The target is proto-oncogene vav-like, from Tetrapoda, possibly a single domain of it.

Target sequence: MEVWRQCAHWLVAARVLPAGHRASSPGGQVWDLAQALRDGVLLCHLLNALLPRAVPPRDICPRPQMSQFLCLRNIRTFLTACADKFGLPKHRLFGAFDLFDVQDFGKVIETLSTLSWTPIAQSKGFTPFPSEDSVGDDDIYSGLSDLIECRCRIFPSIHGQWFRGQVKHIKVAASEGLFWVTEKKAFKGLV

Starting minibinder: NDPDSPPGRRLRAILDRLRRRAPEHYAEFRAFVAEFKARGLSVSDQIGRLLFLAEERGVPVEAL

The two are predicted to dock like this:
């Protein structure tokens, strides 16, 4: 099982994602998880599920909706509490745009995996991820290349610039702002 | 997209305040806004991101 799927199951076990959420289903795609986390609300609730009052309710915008500022601030609130309340080292923390712009979703999964292995999280009886039995799927980045479509939906006018490793050809509908990315072109130094 | 629209005027005002309050970061803020424009983000989305990035650099949002 890919590590991002194990992450989704861990979030269901923590009751942060509802049972039967698309991201946790066999037919679910990684962008279902990325979109579910994008506004930072579930991430802040996760910390409070693991450690009551880890994030004061006044520090969470519960319905940031289309406000990019409020979404990004929720993400920063989560990251700050990961460091201050859970002791995560800075090099294990994702940057806000790794999630919000899907710049490095593998780093997001790394942070959540690190959080799952903390003594605080394990004291709640949640099995951390990835499991030792995930042979062949232990790479955090396995299955994340499909996030090109998710980034296109979030940043349609400029997504499809080259990424390290793979570039997929994506048709851009002008009304939706999706853009073309030619598969198999070499990565041209964009992050 | 209209620089004289209410969002466009607000973006210019925020950049002017950032030039005064955080001159050491001003070139960086200008580079972010240029990137956001190149990515086709709405002016309102550019403002939201700029406020977040300014807050990370120690400029309180209420000052902008």
């Amino acid at each position: 099982m890919e590590v991002w799927r194990q992450c989704a199951h861990w979030l269901v076990a923590a009751r942060v994602l509802p049972a039967g959420h698309r991201a946790s289903s066999p037919g679910g795609q990684v962008w279902d998880l990325a979109q579910a986390l994008r506004d930072g609300v579930l991430l802040c609730h996760l910390l409070n599920a693991l450690l009551p009052r880890a994030v004061p309710p006044r520090d969470i915008c519960p319905r940031p909706q289309m406000s990019q500022f409020l979404c990004l601030r929720n993400i920063r609130t989560f990251l700050t509490a990961c460091a201050d309340k859970f002791g995560l080292p800075k090099h294990r923390l994702f940057g806000a745009f790794d999630l919000f712009d899907v710049q490095d979703f593998g780093k997001v999964i790394e942070t959540l995996s690190t959080l799952s292995w903390t003594p605080i999280a394990q004291s709640k009886g949640f099995t951390p991820f990835p499991s030792e039995d995930s042979v062949g799927d232990d790479d955090i980045y396995s299955g994340l290349s499909d996030l090109i479509e998710c980034r296109c939906r979030i940043f349609p006018s400029i997504h499809g610039q080259w990424f390290r490793g793979q570039v997929k050809h994506i048709k851009v509908a002008a009304s939706e702002g999706l853009f073309w990315v030619t598969e198999k072109k070499a990565f041209k130094g964009l992050v | 997209n209209d620089p004289d629209s209410p969002p466009g005027r607000r973006l210019r005002a925020i950049l002017d305040r950032l030039r005064r309050r955080a001159p050491e970061h001003y070139a960086e803020f200008r580079a972010f806004v240029a990137e956001f424009k190149a990515r086709g983000l709405s002016v309102s989305d550019q403002i939201g991101r700029l406020l977040f990035l300014a807050e990370e650099r120690g400029v309180p949002v209420e000052a902008l």

All structures and changes in binding described here are computed, not measured.

The first variant carries p.Ala27Pro/p.Val43Ala, and the predicted consequence for complex formation is a gain. Neither binder position, in helices 2 and 3 respectively, touches the target steadily before or after. The pose shifts, but the contacts do not explain the improvement. This variant becomes the incumbent, the design on which further edits are made.

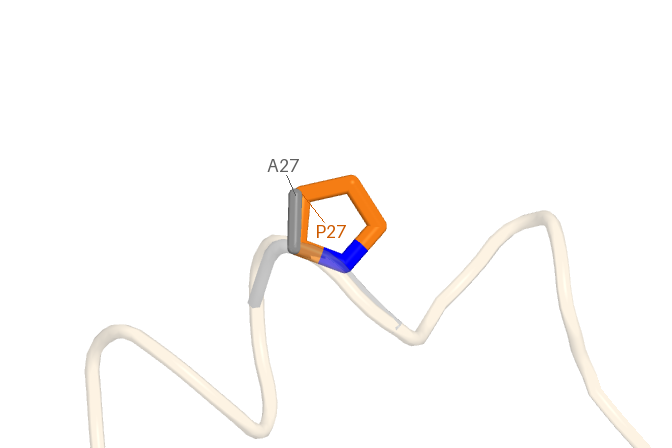
Close-up of p.Ala27Pro with the old binder laid onto the new pose, the old side chain gray and the new one orange; target residues, blue in these views, are too distant to appear. Here and below, any dashes link polar atoms that lie close in one sampled model; the text counts only contacts that most of the models share.

With p.Arg19Ala/p.Arg21Leu/p.Gln46Arg, the binder is expected to bind more tightly. These positions, 19 and 21 in helix 1 and 46 in helix 3, make no lasting target contact, yet the pose moves again. Binder Phe32 now packs against target Phe97, binder Phe36 meets target Phe155, and binder Arg39 forms a backbone hydrogen bond with target Ser157. In exchange, Arg39 gives up its salt bridge to target Asp101, and binder Leu53 leaves Phe97. The new aromatic packing may outweigh those losses. All three edits pass into the incumbent.

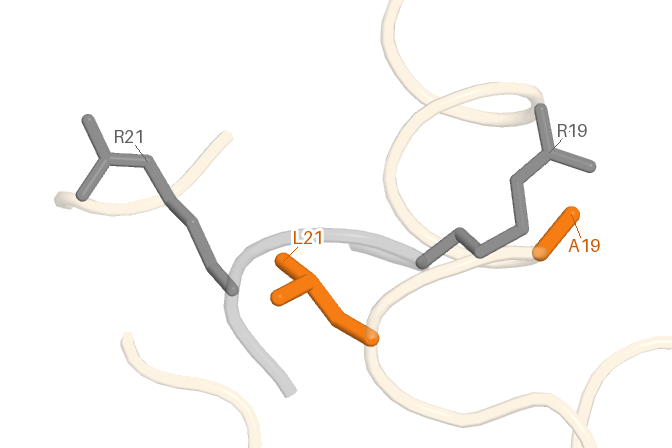
Close-up of p.Arg19Ala/p.Arg21Leu, with no target residue near enough to draw.

After p.Phe32Tyr/p.Asp45Thr, the modelled interface is plausibly far less stable. In binder helix 2, Tyr32 loses the contact that phenylalanine made with target Phe97. In helix 3, Thr45 still rests against target Gln68 but lacks aspartate's hydrogen bond to it. The pose shifts, restoring binder Arg39's salt bridge to target Asp101 while breaking the contacts with target Phe155 and Ser157. The edits are dropped.

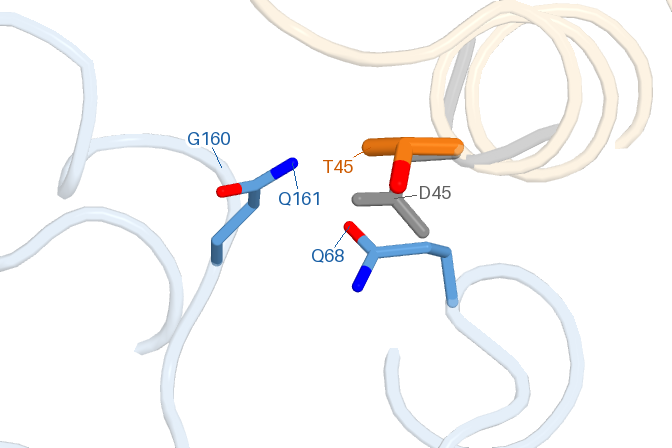
Close-up of p.Asp45Thr with target Gln68, Gly160 and Gln161.

For p.Arg39Thr/p.Phe52Met, the predicted effect on complex formation is a large loss. In the incumbent, Arg39 of helix 2 contacts target Phe155 and Ser157, while Phe52 of helix 3 nestles among target Leu72, Arg73, Arg76, Ala96 and Phe97. The variant cannot be placed reliably on the target. Flexible methionine may be a poor substitute for a flat ring, though the shorter side chain at 39 could also matter. The incumbent stays.

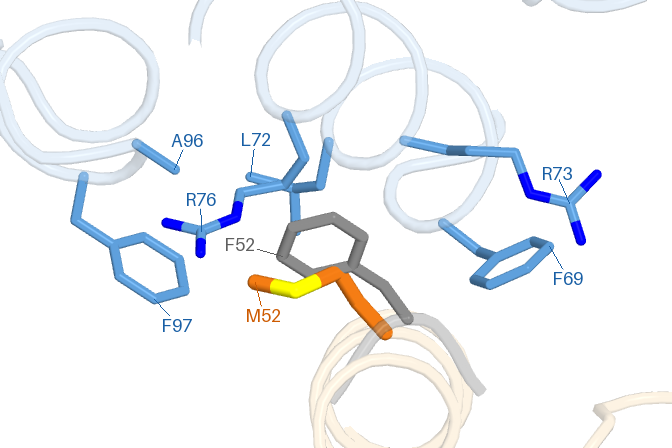
Close-up of p.Phe52Met with target Phe69, Leu72, Arg73, Arg76, Ala96 and Phe97.

With p.Asp45Ser/p.Glu55Ala, both in helix 3, the binder is expected to bind much less tightly. Ser45 keeps a hydrogen bond to target Gln68 but no longer packs against it. Ala55 loses glutamate's salt bridges to target Arg73 and Arg76, along with its packing on target Phe69. Binder Phe52 also loses its contact with Arg73 and its backbone hydrogen bond with Arg76. Removing an acid from beside these arginines is a likely cost, and neither edit is kept.

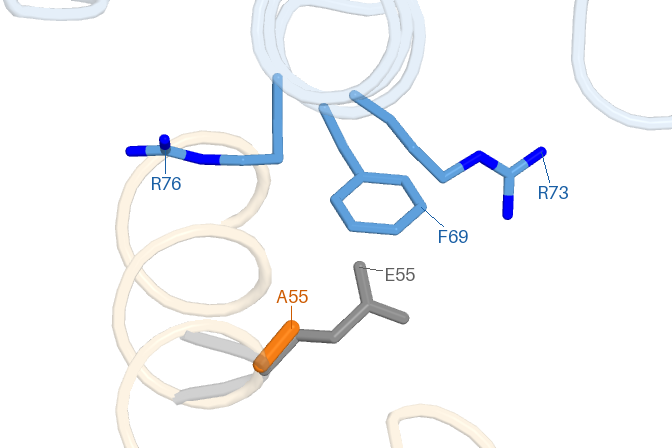
Close-up of p.Glu55Ala with target Phe69, Arg73 and Arg76.

The modelled interface after p.Arg9Gln/p.Gly48Glu is plausibly about as stable as before. Binder position 9, in helix 1, stays clear of the target. In helix 3, Gly48 only grazes target Phe69, whereas Glu48 packs against target Gln68 and Phe69 and hydrogen-bonds to their backbone and to target Ser67. Binder Phe36 also reaches target Phe97. These added contacts bring no evident benefit, perhaps because stripping water from a carboxylate costs as much as they return. The incumbent is unchanged.

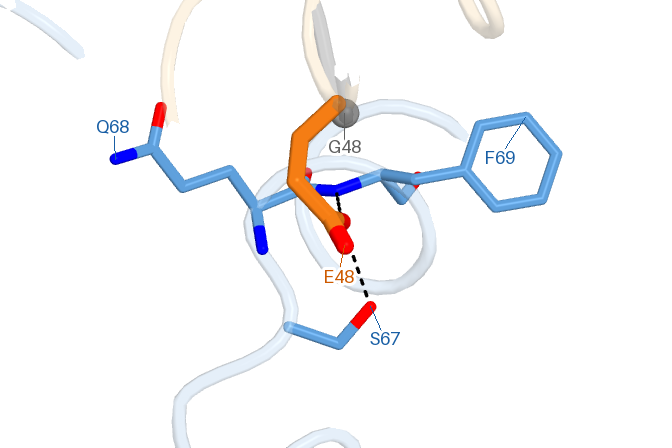
Close-up of p.Gly48Glu with target Ser67, Gln68 and Phe69.

The helix 3 pair p.Arg49Lys/p.Leu51Lys brings a large predicted loss in complex formation. Lys49 preserves arginine's hydrogen bond to target Gln68, salt bridge to Asp101 and packing on Phe97, but misses Phe100. Lys51 still touches target Phe69, now with a charged side chain. Binder Phe32 and Phe36 lose their aromatic partners, while binder Arg39 and Leu53 regain their original contacts. Arginine's flat guanidinium group may suit this aromatic surface better than lysine's amine, although the edit at 51 could be responsible. Both are discarded.

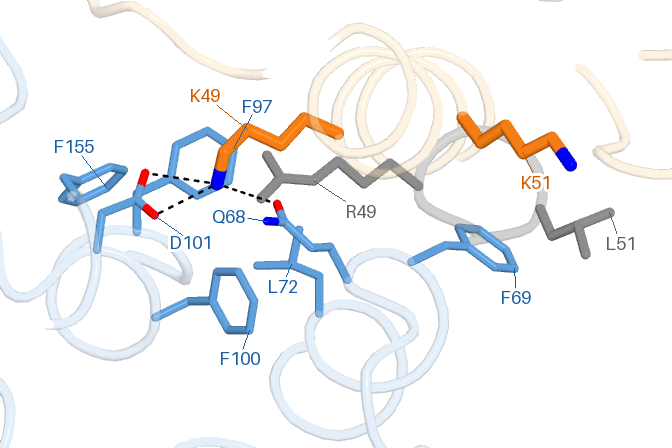
Close-up of p.Arg49Lys/p.Leu51Lys with target Gln68, Phe69, Leu72, Phe97, Phe100, Asp101 and Phe155.

With p.Ala38Arg/p.Glu55Ile, the binder is expected to bind far more weakly. The binder's new Arg38, in helix 2, makes a backbone hydrogen bond with target Ser157, which alanine only brushed, but binder Arg39 loses its own. Ile55 retains packing on target Phe69 without the salt bridges to Arg73 and Arg76, and binder Phe52 again loses contacts with those arginines. Hydrophobic contact seems not to replace the charge at 55. The incumbent remains.

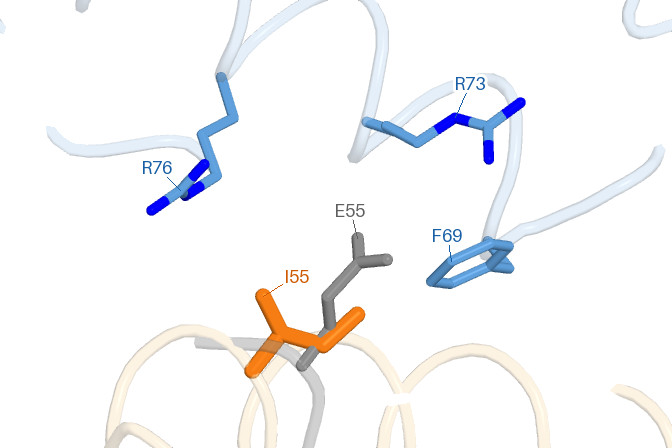
Close-up of p.Glu55Ile with target Phe69, Arg73 and Arg76.

After p.Arg39Asp/p.Arg49Glu, the interface is predicted to be much less stable. Binder Arg49 lies close to the target's Arg38, so reversing its charge might seem helpful. However, it also pairs with target Asp101, which glutamate would probably repel. Asp39 meanwhile removes a long side chain from beside target Phe155. No trustworthy pose emerges, and the variant is set aside.

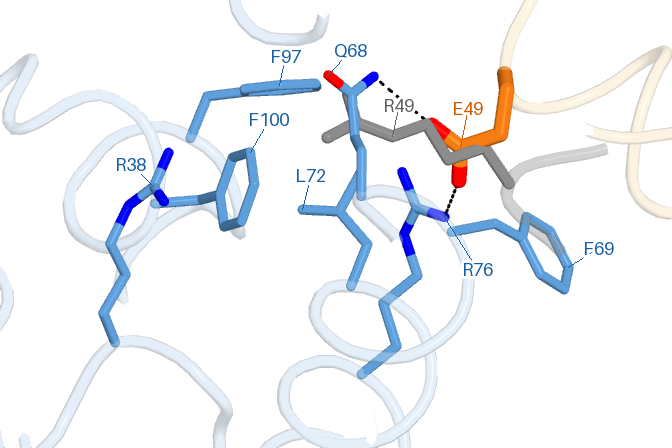
Close-up of p.Arg49Glu with target Arg38, Gln68, Phe69, Leu72, Arg76, Phe97 and Phe100.

For p.Glu35Lys/p.Ser42Pro, the computed consequence for complex formation is a gain. Binder position 35 lies in helix 2 and position 42 in the loop before helix 3, and neither holds a target contact in either design. Proline may stiffen the loop, but the contacts offer no explanation and the two effects cannot be separated. This variant becomes the incumbent.

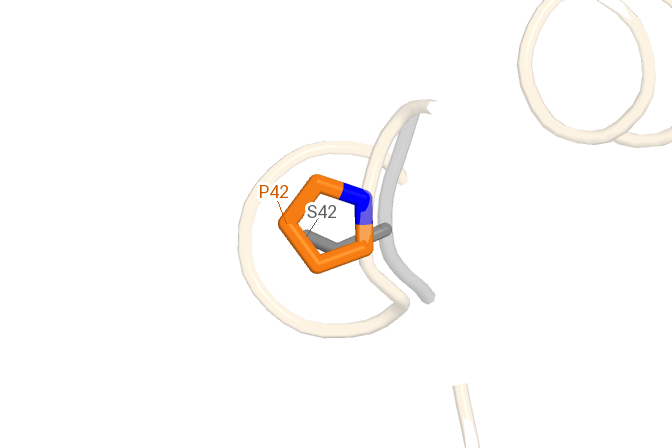
Close-up of p.Ser42Pro, with no target residue close enough to show.

With p.Phe32Val/p.Phe52Ile, the binder is expected to bind much less tightly. The incumbent's Phe32 and Phe52 both pack against target Phe97, and Phe52 also touches target Phe69, Leu72, Arg73, Arg76 and Ala96. The variant has no dependable pose. Smaller, beta-branched side chains probably cover this surface poorly and are less comfortable in helices. Neither edit is retained.

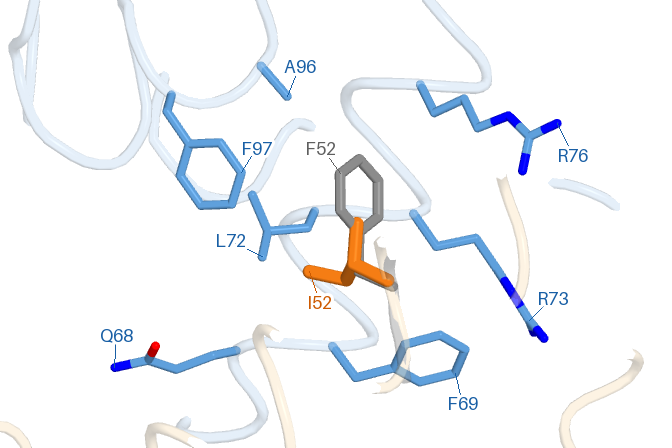
Close-up of p.Phe52Ile laid onto the earlier design's pose, with target Phe69, Leu72, Arg73, Arg76, Ala96 and Phe97.

The modelled interface after p.Phe32Trp/p.Glu55Phe is plausibly far less stable. Trp32 still meets target Phe97, and Phe55 packs on target Phe69 and Arg73, but glutamate's salt bridge to Arg73 is gone. As the pose shifts, binder Phe36 and Leu53 reach Phe97, while helix 2 loses contacts with target Phe155 and Ser157. Either the added bulk or the missing charge could be the cause. The incumbent stands.

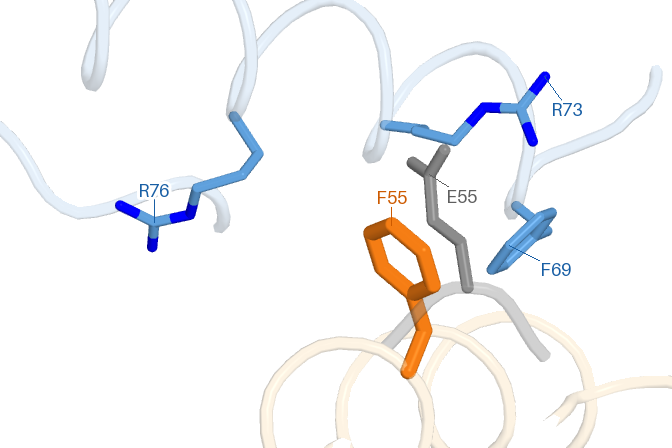
Close-up of p.Glu55Phe with target Phe69, Arg73 and Arg76.

Introducing p.Phe52Arg/p.Glu56Met into helix 3 gives a large predicted loss in complex formation. In the incumbent, Glu56 forms a salt bridge with target Arg76. The variant removes that acid and replaces the Phe52 ring with a positive charge beside target Arg73 and Arg76. Repulsion and lost packing may explain why it finds no convincing pose, and it is not adopted.

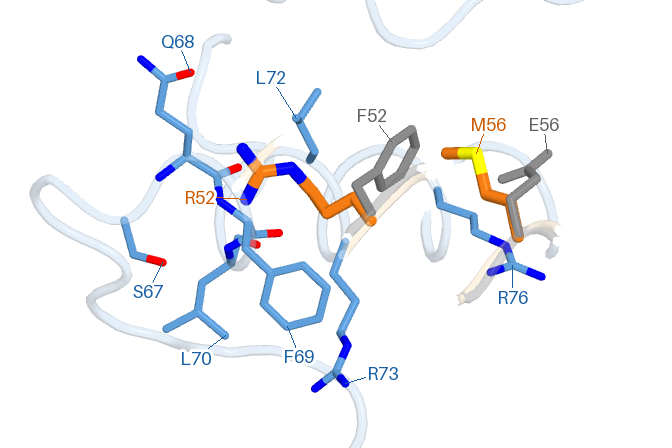
Close-up of p.Phe52Arg/p.Glu56Met laid onto the earlier design's pose, with target Gln68, Phe69, Leu72, Arg73 and Arg76.

With p.Arg49Gln/p.Leu51Ala/p.Glu56Leu, the binder is expected to bind far less tightly. These helix 3 edits remove the charges that pair with target Asp101 and Arg76 and shorten a side chain resting on target Phe69. The variant's placement is too uncertain to show which loss matters most, and the incumbent is kept.

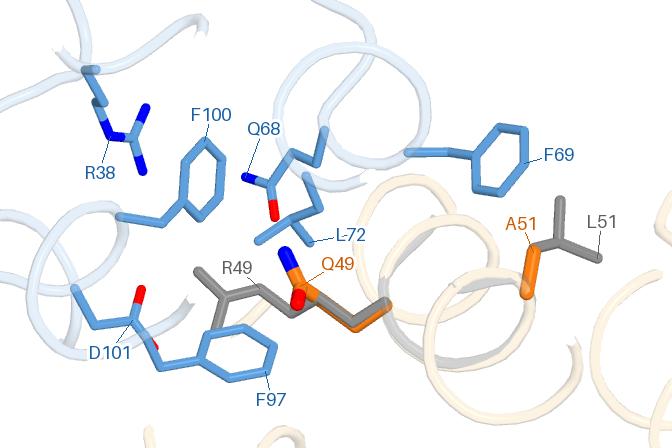
Close-up of p.Arg49Gln/p.Leu51Ala laid onto the earlier design's pose, with target Arg38, Gln68, Phe69, Phe97, Phe100 and Asp101.

After p.Phe36Arg/p.Phe52Leu, the interface is predicted to be much less stable. Binder helix 2 loses the ring that packs on target Phe155, and helix 3 loses the ring lying between target Phe69 and Phe97. No reliable pose results. Leucine is hydrophobic and suits helices, so shape may also matter at 52, though the new charge at 36 clouds that inference. The edits are left behind.

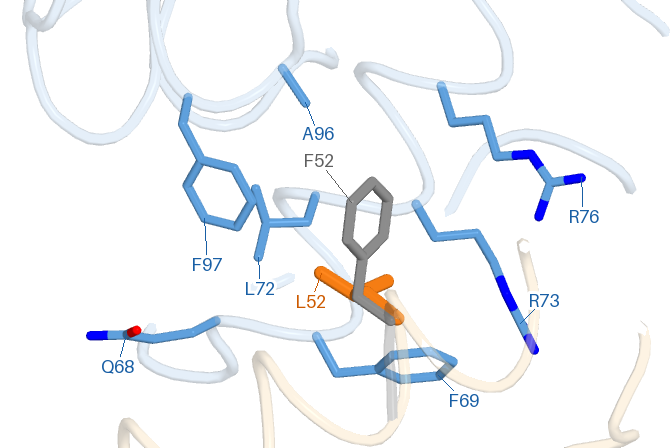
Close-up of p.Phe52Leu laid onto the earlier design's pose, with target Phe69, Leu72, Arg73, Arg76, Ala96 and Phe97.

For p.Phe32Trp/p.Phe52Tyr/p.Val61Phe, the predicted consequence for complex formation is a large loss. Trp32 fails to hold target Phe97. Tyr52 keeps target Leu72, Arg76 and Ala96 and makes a backbone hydrogen bond with Arg76, but loses Phe69, Arg73 and Phe97. Phe61, in the binder's terminal loop, touches target Phe69 as valine did. Binder Phe36 and Leu41 both leave target Phe155. Larger aromatics apparently fit less well in this combination, and the incumbent stays.

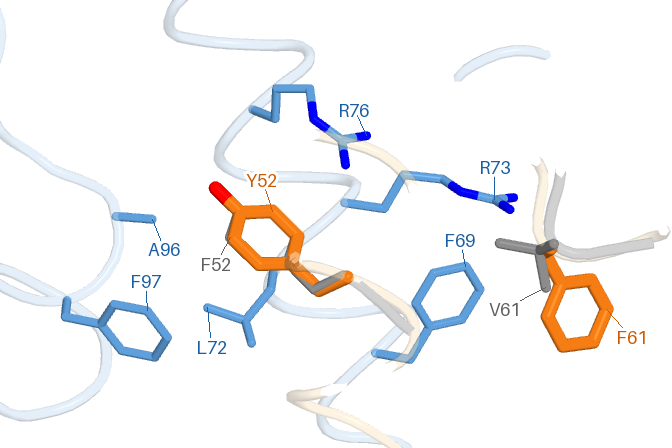
Close-up of p.Phe52Tyr/p.Val61Phe with target Phe69, Leu72, Arg73, Arg76, Ala96 and Phe97.

The best design overall carries p.Arg19Ala/p.Arg21Leu/p.Ala27Pro/p.Glu35Lys/p.Ser42Pro/p.Val43Ala/p.Gln46Arg. It is predicted to bind far better than the starting design, with a confidently modelled interface.

Final sequence: NDPDSPPGRRLRAILDRLARLAPEHYPEFRAFVAKFKARGLPASDRIGRLLFLAEERGVPVEAL

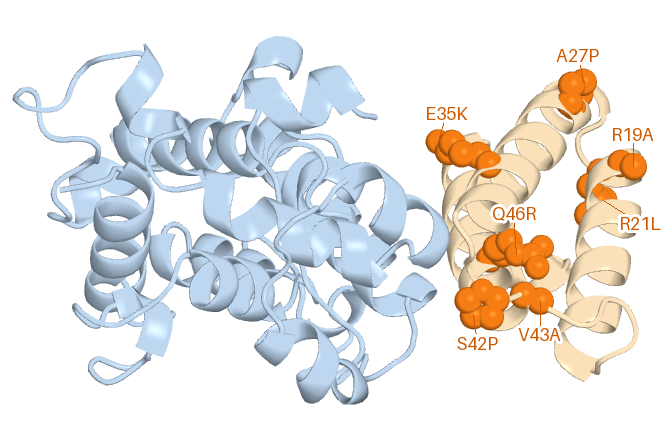
The whole final complex, with the target pale blue, the binder pale orange and side chains that differ from the start as orange spheres.

The predictions favor a binder whose helix 3 presents phenylalanine at 52 to the target's patch of Phe69, Leu72, Ala96 and Phe97, edged by Arg73 and Arg76. Those arginines are best met by glutamates at binder positions 55 and 56. Arginine at binder 49 combines packing on target Phe97 and Phe100 with polar bonds to Gln68 and Asp101. Binder Asp45 also engages Gln68, while binder Leu51 and Val61 cover Phe69. Helix 2 and the following loop widen the interface, with binder Phe32 on target Phe97, binder Phe36, Arg39 and Leu41 on target Phe155, and backbone hydrogen bonds from binder positions 38 and 39 to target Ser157.

The predictions argue against exchanging the interface phenylalanines, even for other aromatics, against removing the acids that face the target's arginines, and against replacing binder Arg49. Because edits always come in groups, these preferences are inferred rather than isolated. Every retained edit lies at a position without steady target contact, so the favored approach is to preserve the contacting side chains and vary the scaffold that presents them.